# Shaping a minibinder against a Thermoprotei DNA-binding protein

An N-terminal methionine marked one edge of the site on this DNA-binding protein from Thermoprotei, beside a largely nonpolar helical surface bordered by arginines. All structures and effects described here came from modelling, and none was checked by experiment.

Target sequence, possibly a single domain: MIPVGAVVLSELARSRGSLLDRELYENVRKVMEAFGVELSRSEFNKILMTLELRGYIRVEGVKRDARIVHLVRIPHHRPHTRQHG

Starting 93-residue minibinder: GEEDEEDEEYRRALIRLLEKMSRFAEDLRRLKRRVGLSREEVLRKVYEAADEFKDTGKKVKKAVGMSDEEFDEFMYILLMLFYEDLMELLFGQ

Helices 1 and 3 of the binder supplied most contacts. A script chose the swaps, all in the binder, and each variant was compared with the parent, the best design up to that point.

## Variant 1

E70W, E73Y, I77F and M80V altered helix 3. I77 had packed against target L9 and Y56, while the others only grazed target R73, I74 or Y56. The set was predicted to be strongly deleterious. No reliable binding pose emerged, perhaps because three new aromatic rings crowded the surface.

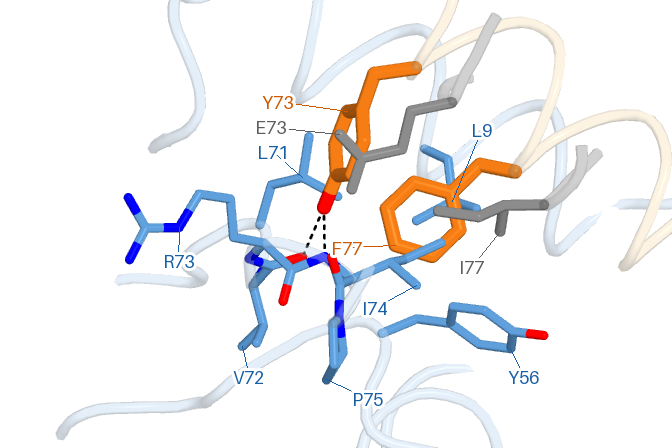
I77F and E73Y near target L9, Y56 and R73, with old side chains gray, new ones orange and target residues blue. Only one of the repeated predictions is pictured each time, with dashes for its possible hydrogen bonds; the text goes by what most predictions agree on, which may be fewer bonds.

## Variant 2

Y10S, Y76Q, L86H and L89M came together. Y10 had hydrogen-bonded to target S10 and E11 and leaned on R14; Y76 had touched target H76, and the leucines target M1. The predicted effect was severely deleterious. The complex became uncertain, plausibly because serine could not span the tyrosine's contacts.

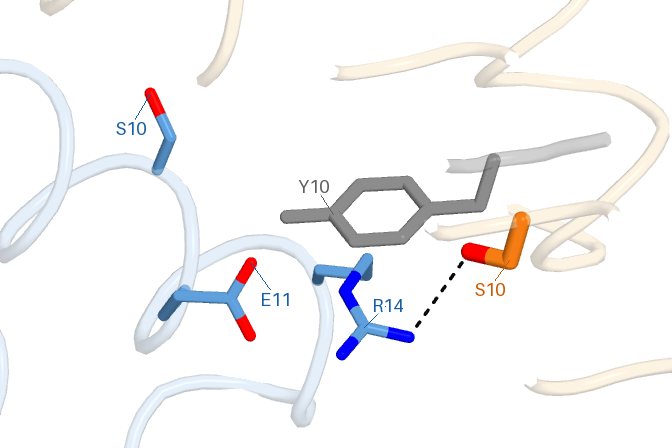
Y10S beside target S10, E11 and R14.

## Variant 3

D7E and E84A changed the salt-bridge partners of target R14 and R54, respectively. E19L replaced a contact with target F35, and S22E a hydrogen bond to the target M1 backbone. Modelling rated the combination highly deleterious. Without a credible pose, the lost charge at 84 was only one possible cause.

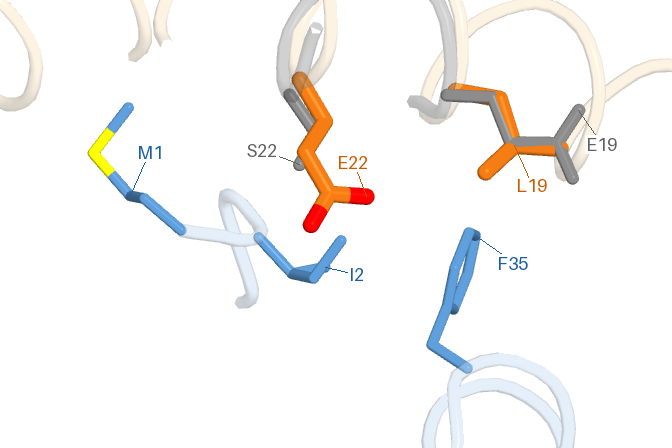
S22E and E19L near target M1, I2 and F35.

## Variant 4

D7N, Y10E, Y76H and E84D altered residues that had engaged target R14, S10 and E11, H76, and R54, respectively. They were predicted to be strongly deleterious. Placement was unreliable; neutralizing one acid, shortening another and putting glutamate near target E11 could each have contributed.

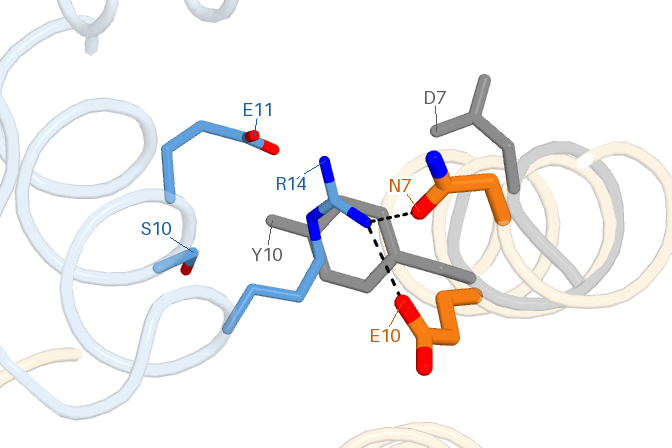
Y10E and D7N beside target S10, E11 and R14.

## Variant 5

D72Y and L86Y introduced tyrosines into helix 3, where D72 had lacked a steady target contact and L86 had brushed target M1. A large deleterious effect was predicted. The binder found no convincing pose, which such sparse original contacts did not explain.

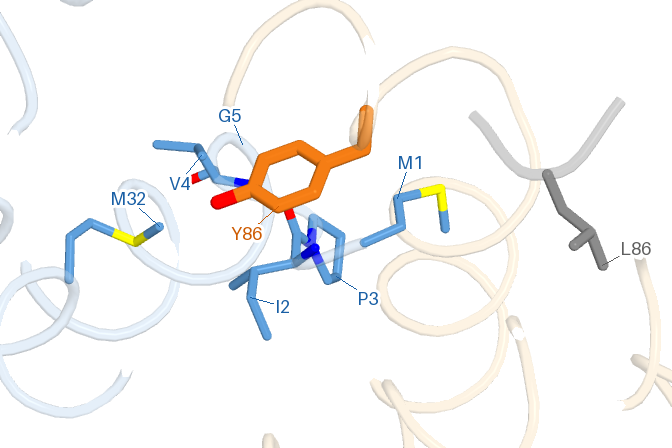
L86Y in the parent's pose, near target M1, P3 and M32.

## Variant 6

D7P, Y10W, M80L and L81H spanned both main helices. D7 and Y10 had engaged target R14 and its neighbors, M80 had grazed target Y56, and L81 had nestled among target G5, L9, L51 and Y56. The prediction was again strongly deleterious. No dependable complex resulted, with helix distortion by proline among several possible causes.

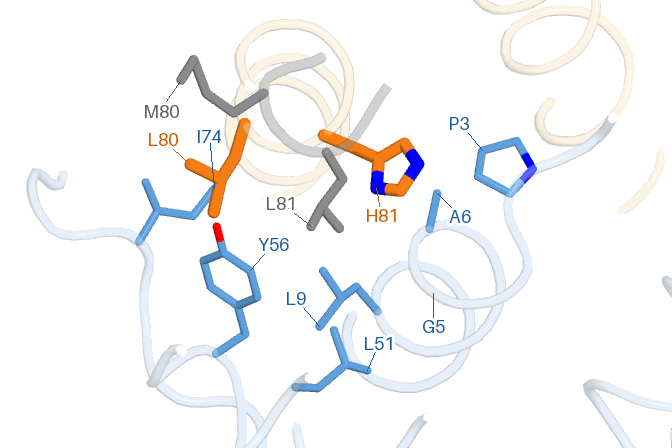
L81H and M80L near target G5, L9, L51 and Y56.

## Variant 7

S22A removed the hydroxyl that had bonded to the target M1 backbone, and F74P replaced a ring resting on target L9 and S10. The pair proved severely deleterious in the prediction. The pose was uncertain, possibly because proline, lacking a backbone amide hydrogen, disrupted helix 3.

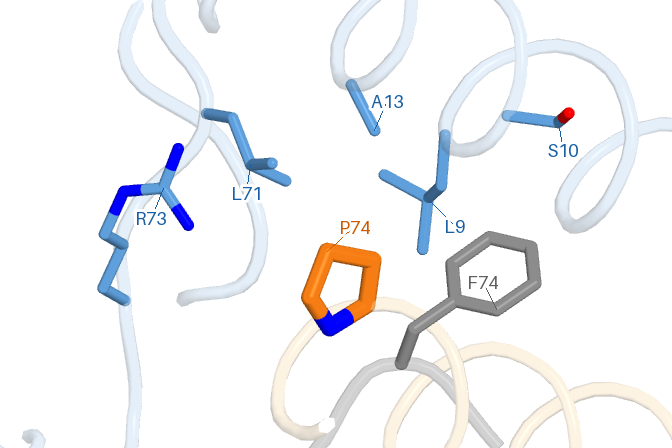
F74P near target L9, S10 and A13.

## Variant 8

L18F accompanied E70D, D72N and F74I. L18 had packed among target I2, P3, V7 and F35, and F74 against target L9 and S10; the acids had contributed little contact. This variant was predicted to be highly deleterious. It yielded no trustworthy pose, and crowding at 18 or β-branching at 74 may have been responsible.

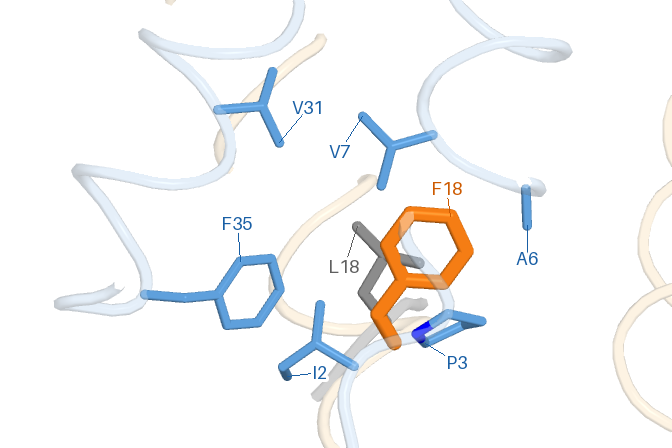
L18F among target I2, P3, V7 and F35.

## Variant 9

M80Q alone replaced a helix 3 methionine that had skimmed target Y56. The swap was predicted to be beneficial, and the variant became the parent. Glutamine touched Y56 just as lightly. Elsewhere, binder M21 reached target P3 and binder F74 reached target A13, although binder I77 lost target L9 and binder R11 approached the like-charged target K30. An amide may have suited this marginal position better, but the contacts offered no clear explanation.

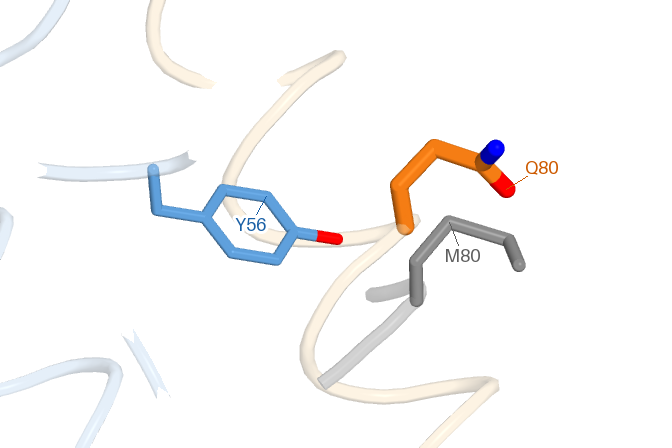
M80Q beside target Y56.

## Variant 10

F74L and I77M changed helix 3 residues that had packed on target S10 and A13, and on target Y56 and I74, respectively. Their joint effect was predicted to be beneficial, and both were carried forward. Leucine kept the ring's partners, while methionine lay against target Y56 and L71. Binder R11 left target K30 for V31, and binder M21 lost target P3. Flexible side chains without β-branching perhaps fitted this surface more comfortably.

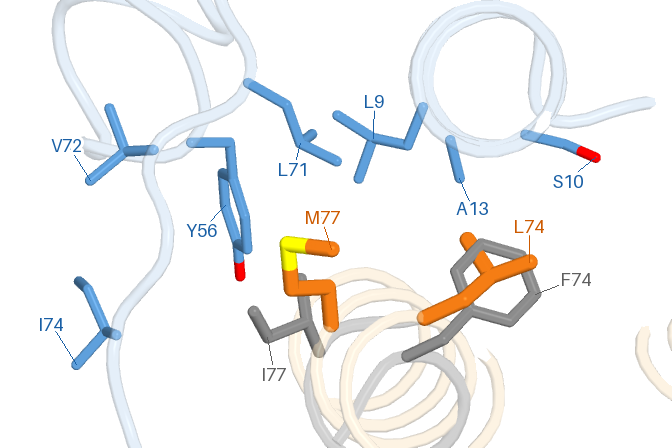
I77M and F74L near target S10, A13, Y56 and L71.

## Variant 11

V64N replaced a helix 2 valine resting on target R14, and L74F restored the ring where leucine had touched target S10 and A13. Together they were predicted to be deleterious. Yet asparagine added a hydrogen bond to R14, phenylalanine retained both partners, and binder M77 reached target L9. The contacts did not account for the decline, and neither swap could be singled out.

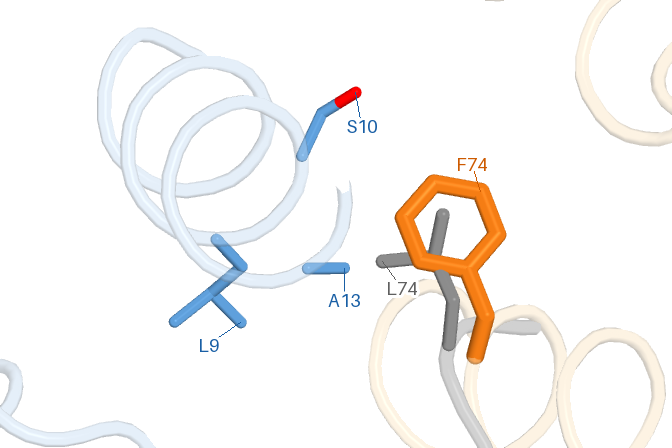
L74F near target L9, S10 and A13.

## Variant 12

I15L moved the branch point of a helix 1 side chain that had packed against target A34 and F35. The computed effect was strongly deleterious. No reliable pose remained, a result that the contacts left unexplained for so conservative a swap.

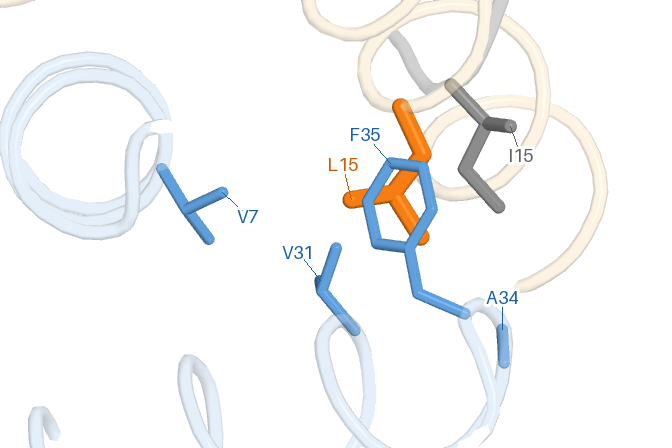
I15L in the parent's pose, near target V31, A34 and F35.

## Variant 13

E84D and E88D shortened two helix 3 acids. Both had formed salt bridges with target R54, and E84 had also hydrogen-bonded to target Y56. Shortening them was predicted to be highly deleterious. The complex became uncertain despite the unchanged charge, suggesting that reach, or glutamate's greater helix propensity, mattered.

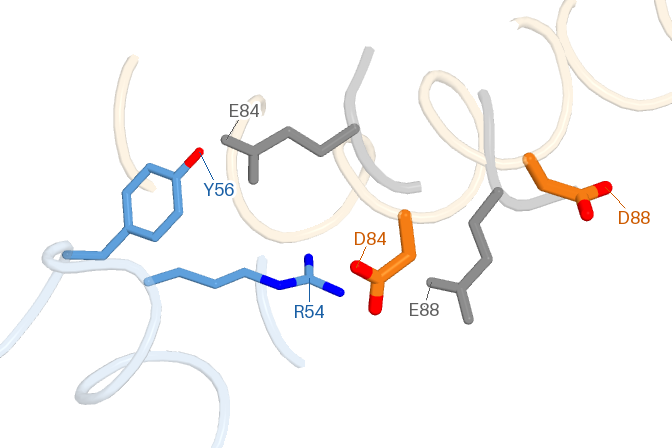
E84D and E88D in the parent's pose, near target R54 and Y56.

## Variant 14

R11F, L18V, Y76W and L81Y were combined. R11 had touched target V31, L18 target P3, A6 and F35, and L81 target G5, A6, L51 and Y56; Y76 had no steady partner. The predicted outcome was severely deleterious. No convincing pose appeared, perhaps because tyrosine overfilled one space or valine underfilled another.

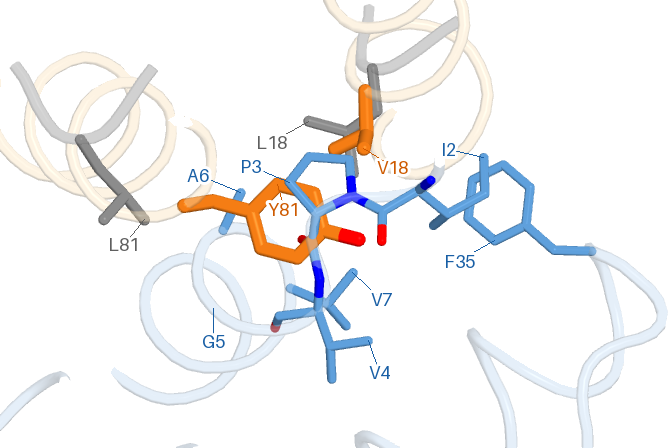
L81Y and L18V in the parent's pose, near target P3, G5, A6 and F35.

## Variant 15

R11L and L81N came with E6K and Y47E, two swaps at positions without steady target contacts. R11 had rested on target V31, and L81 among target G5, A6, L51 and Y56. The four were predicted to be beneficial and entered the parent together.

L11 covered target V31 and A34, while N81 hydrogen-bonded to target R54 and packed on Y56. Binder M21 and F82 gained target P3, which binder L18 lost, among other shifts. Leucine plausibly suited the nonpolar patch and asparagine the polar edge, though no swap was isolated.

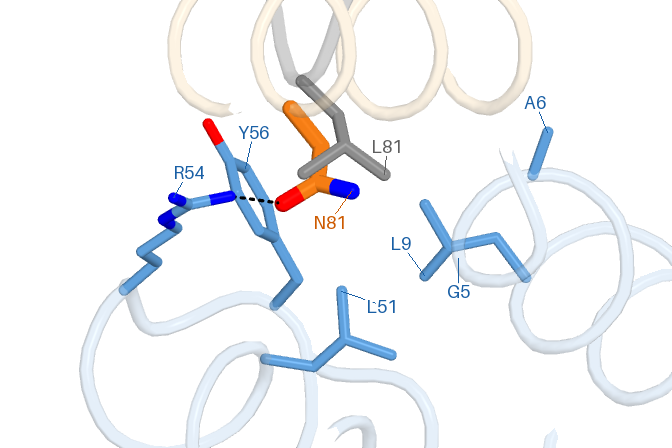
L81N near target L51, R54 and Y56.

## Variant 16

I15L returned with A25S, at helix 1 positions that had touched target A34 and F35, and target M1, respectively. The pair was predicted to be neutral, so the parent stayed. L15 kept both contacts and S25 added a hydrogen bond to the M1 backbone, while binder E19 lost target F35. The contrast with variant 12 suggested that tolerance of leucine depended on the new parent or the accompanying serine.

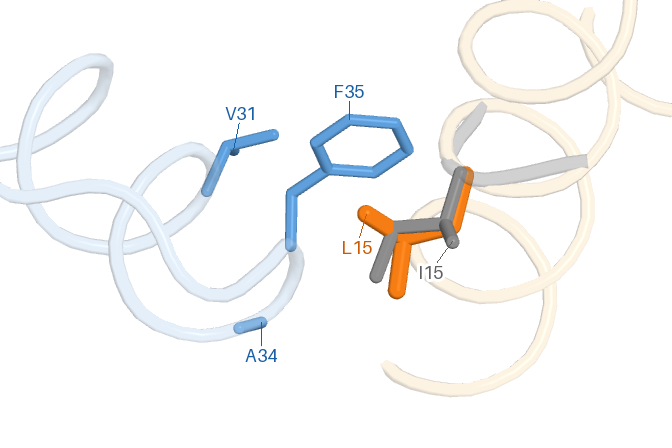
I15L near target V31, A34 and F35.

## Variant 17

E19R and R29E reversed two charges on helix 1. E19 had lain against target F35, whereas R29 had no steady target contact. The prediction was essentially neutral, and neither swap was kept. R19 still packed on F35 and binder L18 regained target P3. The aliphatic stem at 19 probably mattered more than its charge.

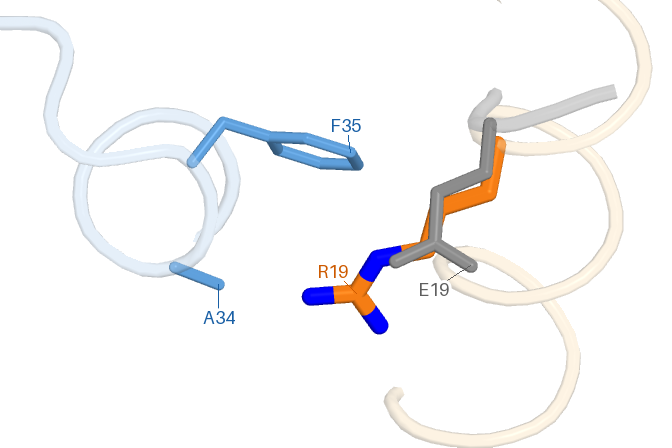
E19R near target A34 and F35.

## What the target asked of a binder

Variant 15 was the best design, with a confidently modelled interface and a large predicted advantage over the start. It carried E6K, R11L, Y47E, F74L, I77M, M80Q and L81N.

Final sequence: GEEDEKDEEYLRALIRLLEKMSRFAEDLRRLKRRVGLSREEVLRKVEEAADEFKDTGKKVKKAVGMSDEEFDELMYMLLQNFYEDLMELLFGQ

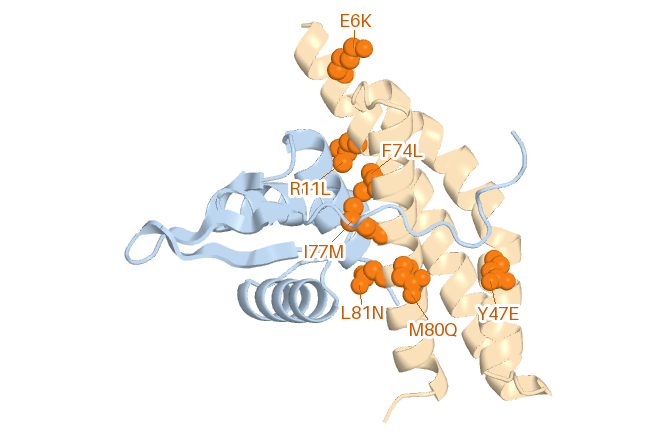
The final complex, with the target pale blue, the binder pale orange and side chains differing from the start as orange spheres.

The predictions favored aliphatic residues at binder positions 11, 14, 15 and 18, covering target V7, V31, A34 and F35. Binder D7 and Y10 supplied charge and hydrogen bonding around target S10, E11 and R14. Target M1 received a hydrogen bond from binder S22 and nonpolar cover from binder F82, L86 and L89.

On helix 3, the models preferred the pairing of L74 and M77 over the target surface formed by L9, A13, Y56 and L71. They favored amides at binder positions 80 and 81 beside target Y56, with binder E84, D85 and E88 gathered around target R54. Only M80Q was shown to help on its own.

The predictions argued against helical prolines, added aromatic bulk on helix 3, replacing binder Y10 and shortening the glutamates facing target R54, although each was tested only in combination. Extra hydrogen bonds did not by themselves guarantee a better predicted design.